# Shaping a nanobody against a WG repeat-containing protein

Our target is a WG repeat-containing protein from Bacteroidota, or possibly one domain of it. The site is made mostly of loops, with a few strand residues, and it mixes aromatic rings, acidic side chains and accessible backbone.

Here is the target: MRVDFKDYIIELCNDSGYALDSTDNSVNYQFQYFDGLELEDRVIPTSKHSISVSKNGTEISSAIIAEIGGATTIHDNSFLIKNDSIFICYCNRVYSLSFPFLLKNWSKELDWATCFEVYAFEDDLIVHGETQITRVDEKGNIKWQFDGRDIFVAPDGHSTFSIANQEIIVSDWEGYYYRLNGEGKLIEEWKDKQ

And here is our starting binder, a nanobody of 126 residues: DVQLVESGGGLVQAGGSLRLSCAASGFTFSSYTMYWGRQAPGKGREWVSGILPIGGSAAYASSVKGRFTISRDNAKNTLYLQMNNLKPEDTALYYCVKRDFYYDSDSGTIILIEYWGQGTQVTVSS

A model of the two together, with the target as the first chain:
């Protein structure tokens, strides 16, 4: 996936062939991050995603992130560039890296299972997770988390998450809908007809 | 090919206990979060419990919390569910579950792909 941002080109790729414990990789990354892994346990990552940042055809920085847990797809809402940071959903974690140099600011588990999407929300971030909706500041401090009755995806594949007018609407696997305010308070709840 | 084979179900009286097992193959078991789900007669599928790849960190549906314990043995590629203090409402077909998610760029949505075993029947008599 290629993203144009100001004068930068950002490339996000799945590098399933990369080996964290090898010097024989065909591609080398400047940084390797794996905060949720215990390498001594010989755990095989479920996802290995690379990021590279270039300007005027010259690479500025590159990193590979490896984690275990729910696999995260690379897509337009799996990351967010805000201020001097890029925030990346990765398995059950969100990584904050400096932009454009990709130095790790922090990583945090922001869902028990999988973080799908990250959005800007006022001065903060909202994370759409499998089991939780999380508001977190840019320093990684959780302001609140919200749990539904089931996972926040739909069996028929319809959209289950939106932000409008400083409110969050999310639905779960059982067809319950939840409207939240910016403080994570449930304003309205209803069930869709089957 | 993902394969999940459940066993250990049976008939038990209320207050009794059962231990379910799931033999997993066709994927790197130790790298995936694993789940138990169930389907009672005439109802939809219901999430029961999940356990992270490293083990020790587990989650439970409110209806089973404190009574059920999920565990895994990564060396044997086996998932377990210890069910204690069983109630008639626990009667269901119990499934071992692997979940994959992908983003569908055409619809702009997260798609769940679930792999389920054939299930093992648990029947709790009053």
């Amino acid at each position: 996936m290629r993203v144009d941002f100001k004068d930068y080109i950002i490339e996000l790729c799945n590098d399933s062939g990369y080996a964290l414990d090898s010097t024989d990789n065909s591609v080398n990354y400047q940084f390797q991050y794996f905060d949720g892994l215990e390498l001594e346990d010989r755990v095989i990552p479920t996802s290995k995603h690379s990021i590279s940042v270039s300007k005027n055809g010259t690479e500025i920085s590159s990193a590979i992130i490896a984690e275990i847990g729910g696999a995260t797809t690379i897509h337009d809402n799996s990351f967010l560039i805000k201020n001097d940071s890029i925030f990346i959903c990765y398995c059950n974690r969100v990584y904050s890296l400096s932009f454009p140099f990709l130095l790790k600011n922090w990583s945090k588990e922001l869902d028990w299972a999988t973080c799908f999407e990250v959005y800007a929300f006022e001065d903060d971030l909202i994370v759409h997770g499998e089991t939780q909706i999380t508001r977190v500041d840019e320093k990684g401090n959780i302001k609140w988390q919200f749990d539904g009755r089931d996972i926040f995806v739909a069996p028929d594949g319809h959209s289950t998450f939106s932000i409008a007018n400083q409110e969050i609407i999310v639905s779960d696997w059982e067809g319950y809908y939840y409207r939240l305010n910016g403080e994570g308070k449930l304003i309205e709840e209803w069930k869709d007809k089957q | 090919d993902v394969q999940l084979v459940e066993s250990g179900g049976g008939l038990v009286q209320a207050g009794g206990s059962l231990r379910l097992s799931c033999a997993a193959s066709g994927f790197t078991f130790s790298s995936y979060t694993m789940y138990w789900g169930r389907q009672a007669p005439g109802k939809g599928r219901e999430w029961v419990s999940g356990i992270l790849p490293i083990g020790g960190s587990a989650a439970y549906a409110s209806s089973v919390k404190g009574r059920f314990t999920i565990s895994r043995d990564n060396a044997k590629n086996t998932l377990y569910l210890q069910m204690n203090n069983l109630k008639p409402e626990d009667t269901a077909l119990y499934y071992c579950v692997k979940r994959d998610f992908y983003y569908d760029s055409d619809s702009g949505t997260i798609i769940l792909i679930e792999y389920w075993g054939q299930g093992t029947q648990v029947t709790v008599s009053s």

Numbering runs sequentially along each chain, with no antibody scheme. Nothing here is measured in a lab: every structure and every effect comes from computational prediction. Each step mutates the best design so far, which we call the reference.

## Step 1: P53G, Y103D and T109G

We begin with P53G, Y103D and T109G; relative to the reference, predicted binding deteriorates sharply. In the reference, Pro53 rests on target Ile68 and Gly69, Tyr103 on target His75, and Thr109 on the target's Gly157–Ser159 loop. The variant cannot be placed reliably, so we have no new contacts to explain the loss. We keep the starting design.

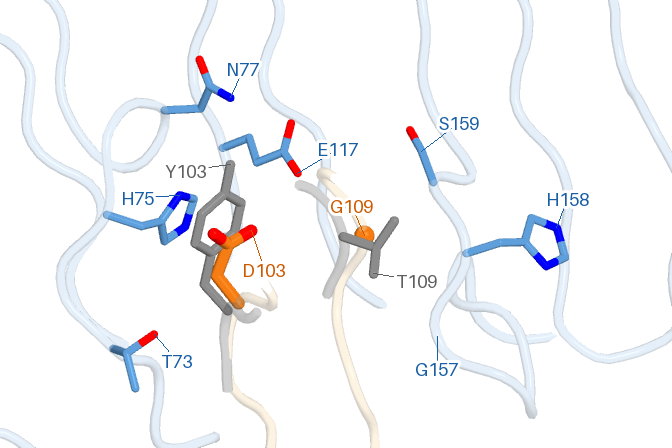
Y103D and T109G near target Thr73, His75 and Gly157–Ser159, with old side chains gray, new ones orange and target residues blue. Here and below, any dashes link polar atoms that lie close in one sampled model; some don't hold up in repeat predictions, and the text doesn't count them.

## Step 2: L112I

The L112I variant is expected to bind more weakly than the reference. Binder Leu112 lies against target Trp173. Isoleucine keeps that contact and adds target Val153, while binder Arg99 loses touch with target Ile151. Branching nearer the backbone may suit this hydrophobic patch less well. Leucine stays.

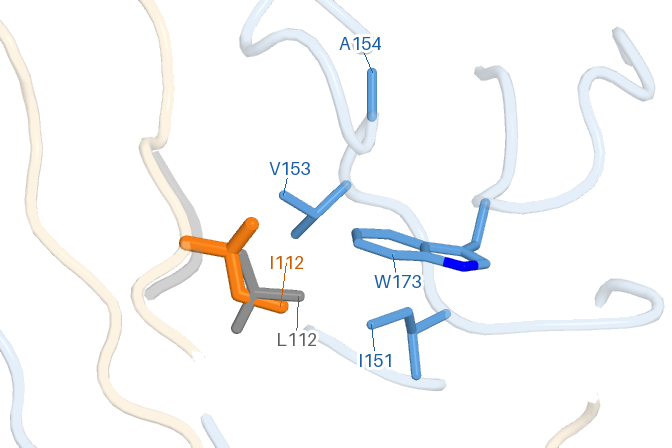
L112I beside target Ile151, Val153 and Trp173.

## Step 3: L52R

Compared with the reference, the binder carrying L52R shows a large predicted gain in affinity. In CDR2, Leu52 simply leans on target Trp112. Arginine preserves that contact and also reaches target Asn92, hydrogen bonding to it, although binder Arg99 leaves target Ile151. Its long stem probably stands in for leucine while its polar tip finds a partner. This becomes the reference.

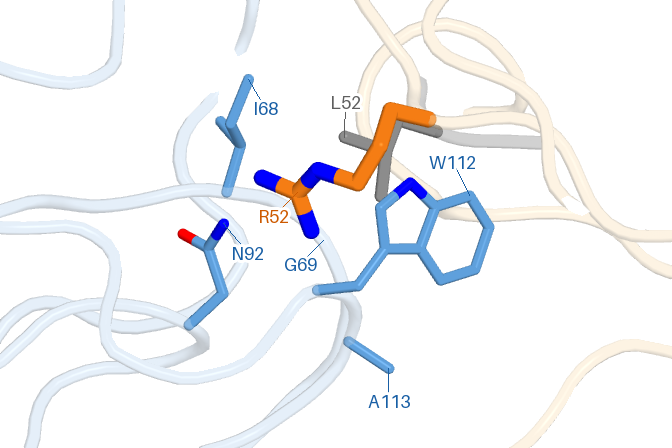
L52R beside target Asn92 and Trp112.

## Step 4: R52W and Y103S

Next come R52W and Y103S; against the reference, modelled binding falls steeply. Binder Trp52 touches target Gly69 and Asn92, but lacks arginine's hydrogen bond and its contact with target Trp112. Binder Ser103 keeps the backbone bond to target Thr73 and still meets target His75, though without a ring. Either mutation could be responsible, and we keep neither.

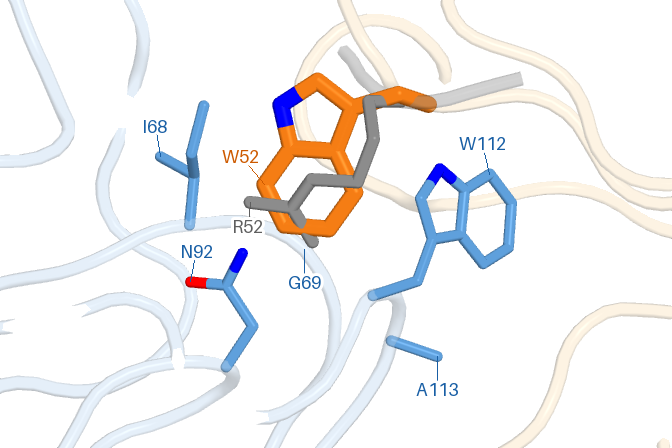
R52W among target Gly69, Asn92 and Trp112.

## Step 5: I54T, S107G and T109P

The variant with I54T, S107G and T109P is predicted to bind more strongly than the reference. Thr54 gives up isoleucine's contacts with target Val43 and Ile68. Gly107 makes a backbone hydrogen bond to target Asn77, where serine has no lasting partner. Pro109 still covers target Gly157–Ser159, without threonine's hydrogen bond.

Elsewhere, binder Tyr103 gains target Thr72 and Phe116, and binder Tyr35 trades its bond to target Glu130 for contact with target Trp112. CDR3 may be settling more snugly, but this step cannot divide the credit. All three mutations go forward.

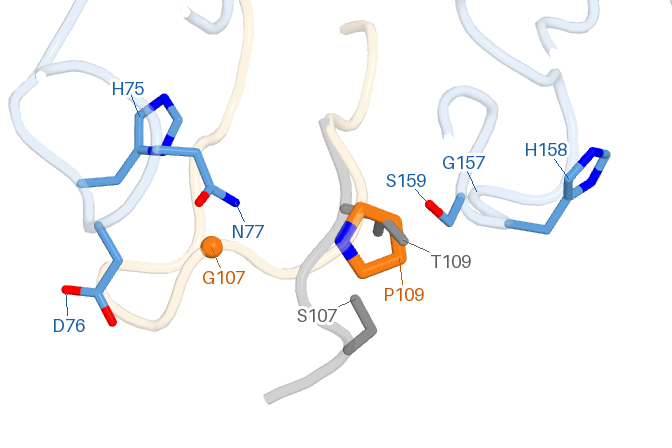
T109P and S107G near target Asn77 and Gly157–Ser159.

## Step 6: T33R, G50D and D104F

In comparison to the reference, the binder with T33R, G50D and D104F suffers a large computed loss of affinity. Beforehand, Thr33 hydrogen bonds to the backbone of target Gly69 and touches target Trp112, while Gly50 and Asp104 only graze target Trp112 and His75, respectively. Larger, charged residues might crowd the tryptophan, but with no trustworthy model of this complex, that is a guess. The reference stands.

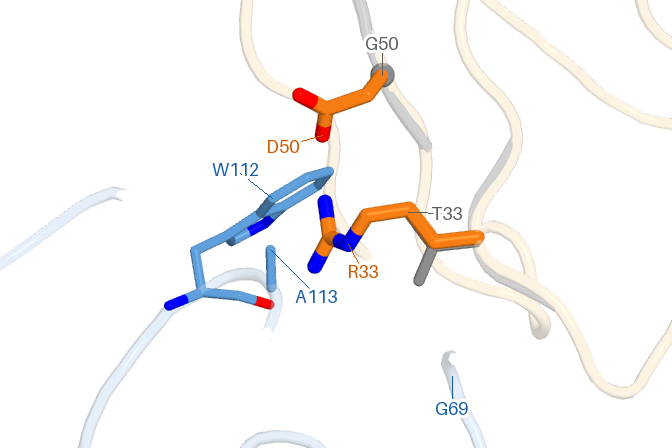
T33R and G50D, overlaid on the earlier design's pose, near target Gly69, Trp112 and Ala113.

## Step 7: R52M, F101M and G107Q

Now take R52M, F101M and G107Q; relative to the reference, predicted binding worsens greatly. Met52 touches target Asn92 and Trp112 but offers no hydrogen bond. Met101 keeps phenylalanine's neighbours, target Phe116 and Glu130. Gln107 exchanges the bond to target Asn77 for contacts with target Gly157 and Ser159.

The whole binder also shifts, and its Ser31 and Thr33 lose their backbone pairing with target Gly69. With so much moving, we cannot single out a cause. We drop all three.

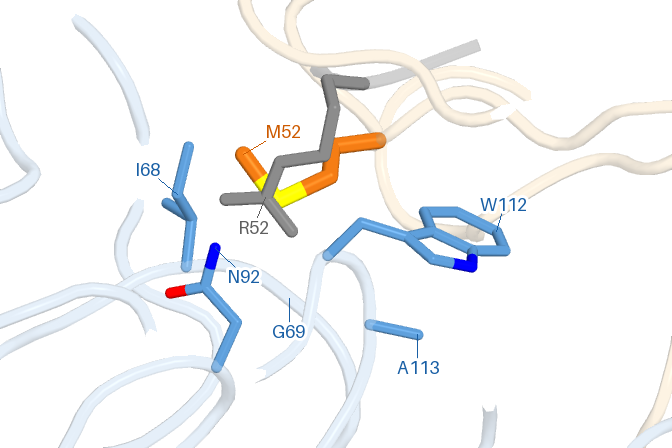
R52M next to target Asn92 and Trp112.

## Step 8: G107S

The G107S variant is expected to show weaker binding than the reference. Restoring serine removes the backbone bond to target Asn77, and binder Tyr103 no longer nestles against target Thr72 and Thr73, although binder Phe101 and Ile110 gain contacts. This reversal isolates part of step 5: glycine itself helps, perhaps by allowing a backbone shape that side chains disfavor. Gly107 stays.

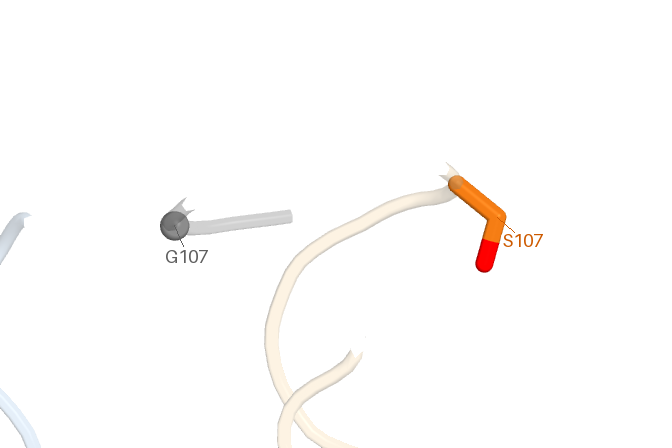
G107S, with the old binder overlaid on the new pose and no target residue near enough to draw.

## Step 9: R52G and L112F

Set against the reference, the binder carrying R52G and L112F shows a severe drop in predicted affinity. Glycine removes the side chain that engages target Asn92 and Trp112, while phenylalanine puts a larger, rigid ring where leucine meets target Trp173. No dependable arrangement emerges, so the cause remains open. Neither mutation is kept.

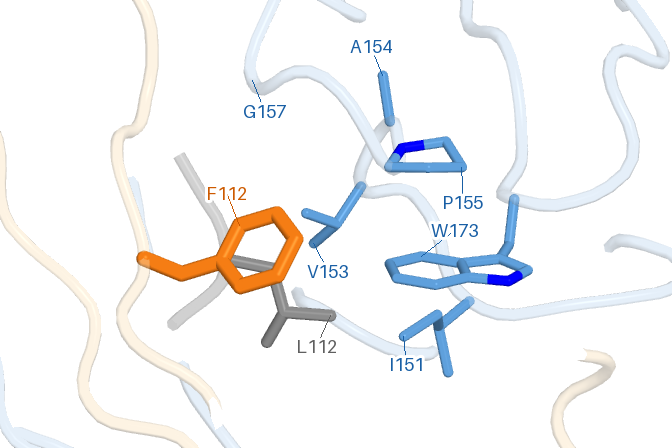
L112F near target Ile151, Val153 and Trp173.

## Step 10: T28G and T33N

We turn to T28G and T33N; relative to the reference, modelled binding improves. In CDR1, Gly28 gives up threonine's contact with target Ile44. Asn33 still touches target Gly69, but its hydrogen bonding moves from that residue to the backbone of target Ala113.

Binder Ser31 now meets target Ile68, and binder Arg52 adds a bond to the backbone of target Trp112. Asparagine's longer polar reach may suit this exposed backbone, though neither mutation is tested alone. Both enter the reference.

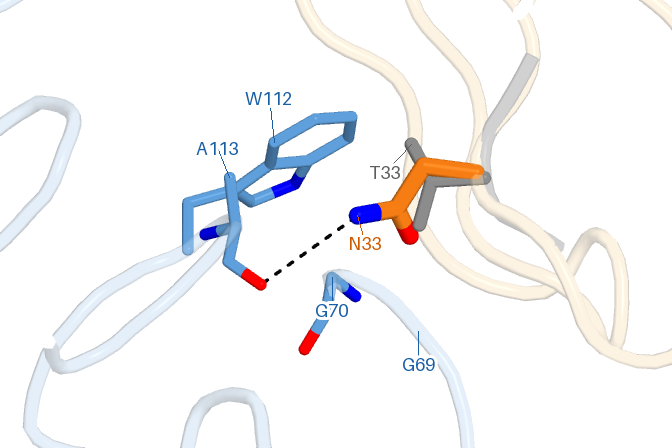
T33N beside target Gly69, Trp112 and Ala113.

## Step 11: F101Y

The F101Y variant is predicted to bind about on par with the reference. The ring remains against target Phe116 and Glu130, and tyrosine adds contact with target Gly70 and hydrogen bonds to target Thr114 and Glu130. However, binder Asn33 loses its bond to target Ala113. That loss, or the cost of stripping water from the hydroxyl, may cancel the gains. We retain Phe101.

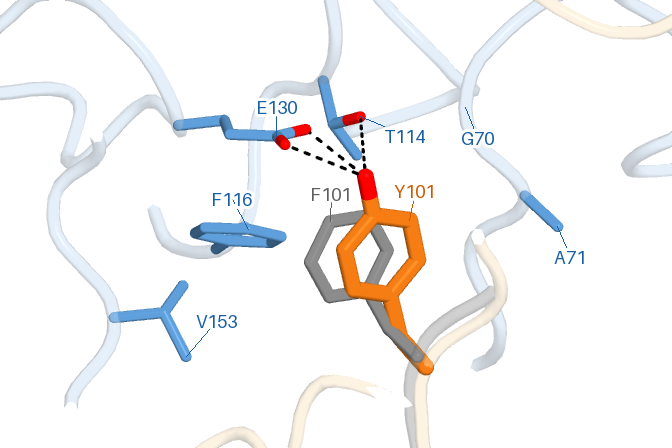
F101Y among target Thr114, Phe116 and Glu130.

## Step 12: Y32M and S105F

Compared with the reference, the binder with Y32M and S105F shows essentially no change in computed affinity. Met32 lies on target Thr46, as tyrosine does. Phe105 keeps serine's backbone pairing with target Asp76 and also reaches target Met1. The existing contacts apparently tolerate different side chains, and the reference stays as it is.

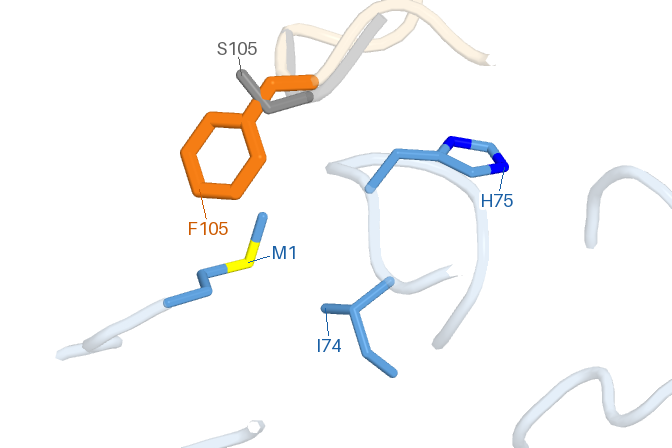
S105F near target Met1, Ile74 and His75.

## Step 13: F101P and D106P

Consider F101P and D106P; relative to the reference, predicted binding deteriorates badly. Pro101 keeps target Phe116 but loses target Glu130. Pro106 removes a negative charge close to target Asp76, which should be welcome. Yet binder Tyr103 loses its bond to target Ala71 and its contact with target Thr72. Proline restricts the backbone, so either mutation may distort CDR3. We discard both.

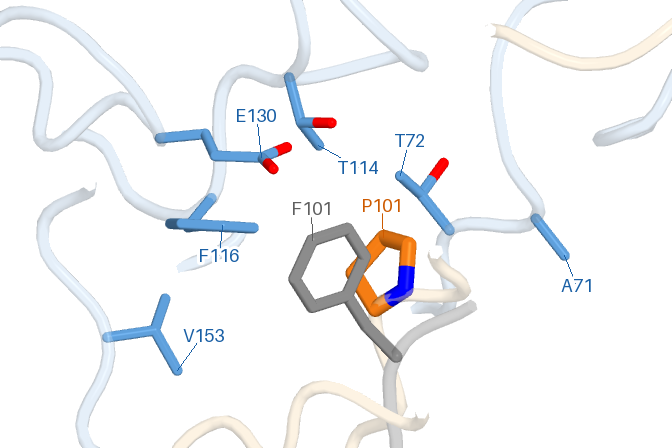
F101P near target Ala71, Phe116 and Glu130.

## Step 14: P53L and I111H

The variant with P53L and I111H is expected to bind far more weakly than the reference. Leu53 retains proline's contact with target Ile68 but loses target Gly69, while His111, like isoleucine, touches target Gly157. Binder Asn33 also detaches from target Gly69 and Ala113. That suggests a disturbance where CDR1 and CDR2 meet, although histidine could contribute. Neither goes forward.

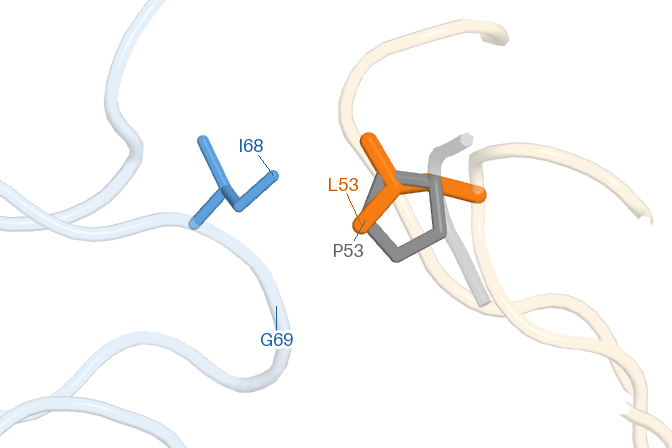
P53L beside target Ile68 and Gly69.

## Step 15: Y103R

In comparison to the reference, the binder carrying Y103R shows a large predicted loss of affinity. Tyr103 fits among target Ala71, Thr72, Thr73, His75 and Phe116, hydrogen bonding to the alanine's backbone. Arginine keeps target His75, bonds through its backbone to target Thr73 and forms a salt bridge with target Glu117.

But most of the ring's packing disappears, as does binder Gly107's bond to target Asn77. A charge pair seems a poor substitute for a well-seated ring here. Tyrosine stays.

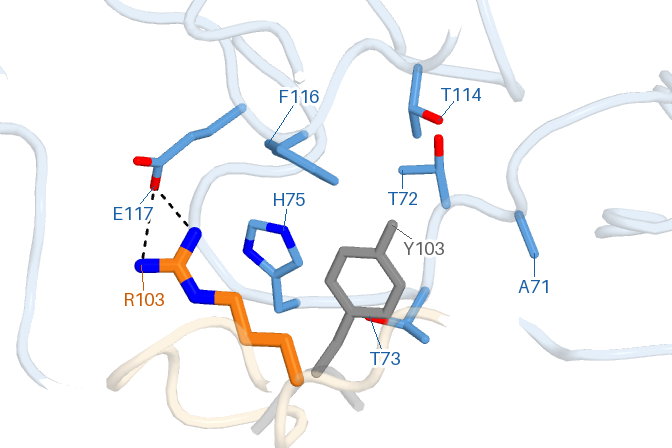
Y103R among target Ala71, Thr73, His75, Phe116 and Glu117.

## Step 16: I51M

On to I51M; relative to the reference, modelled binding is about unchanged. Both isoleucine and methionine merely brush target Trp112, so this hydrophobic swap probably alters little that the target encounters. We keep Ile51.

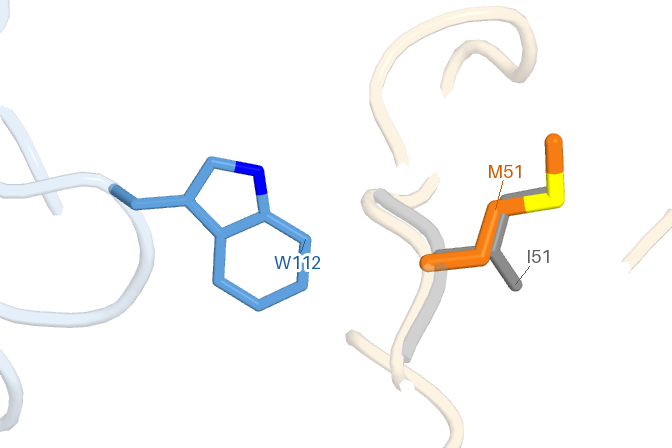
I51M near target Trp112.

## Step 17: S31A, Y32N and F101N

The variant with S31A, Y32N and F101N is predicted to bind much more weakly than the reference. Ala31 keeps the backbone pairing with target Gly69 but loses serine's bond to target Ile44. Asn32 scarcely reaches target Thr46. Asn101 bonds to the backbone of target Ala71 and abandons target Phe116 and Glu130. Smaller side chains plausibly leave the interface underfilled, though we cannot separate their effects. None is kept.

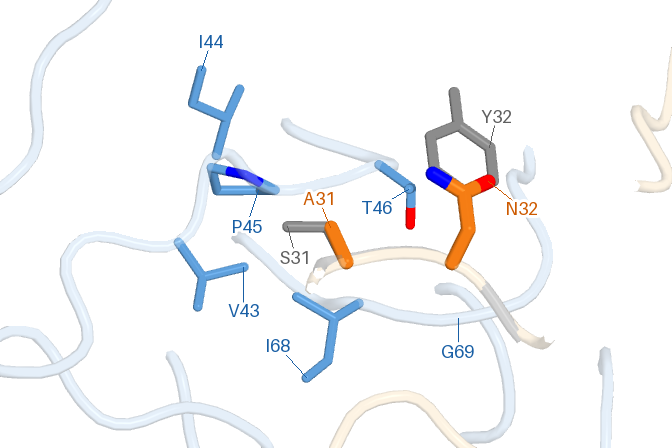
S31A and Y32N near target Ile44, Thr46, Ile68 and Gly69.

## The resulting design: T28G, T33N, L52R, I54T, S107G and T109P

Our best design comes from step 10, and its predicted binding is far stronger than that of the starting nanobody.

Here is its sequence: DVQLVESGGGLVQAGGSLRLSCAASGFGFSSYNMYWGRQAPGKGREWVSGIRPTGGSAAYASSVKGRFTISRDNAKNTLYLQMNNLKPEDTALYYCVKRDFYYDSDGGPIILIEYWGQGTQVTVSS

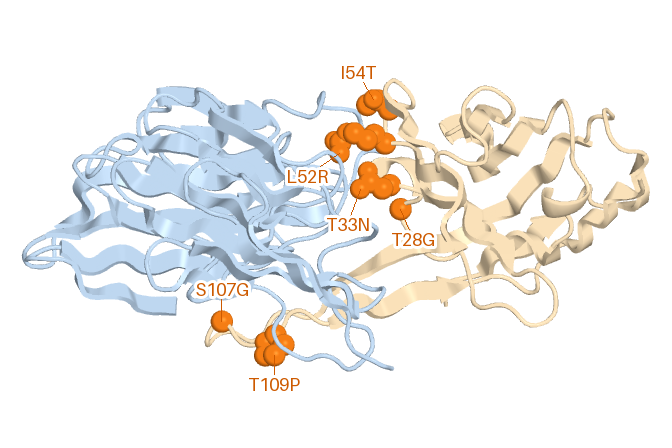
The whole final complex, with the target pale blue, the binder pale orange and side chains that differ from the start as orange spheres.

## What this target wants from a binder

The predictions favor a long side chain with a hydrogen-bonding tip at binder position 52, where arginine engages target Asn92 and Trp112. In CDR3, they favor Tyr103 against the target's Ala71–His75 loop, glycine at 107 for its backbone bond to target Asn77, and leucine over isoleucine at 112, against target Trp173. Single mutations support each of these choices.

At binder position 101, either phenylalanine or tyrosine suits target Phe116 and Glu130, and binder Arg99 pairs with that same glutamate. Binder Ser31 and Asn33 offer compact polar groups to target backbone, while binder Pro53 and Pro109 lie against target loops. These last four are only ever changed alongside other residues, and Arg99 never is mutated, so their individual value is less certain.

The predictions tolerate methionine at binder position 51, and Met32 together with Phe105. They argue against trading the binder's Tyr103 ring for a salt bridge or giving position 107 a side chain. More tentatively, they disfavor replacing binder Arg52 or Pro53, or losing the aromatic ring at 101. Overall, they favor polar contacts that are added while the existing packing stays in place.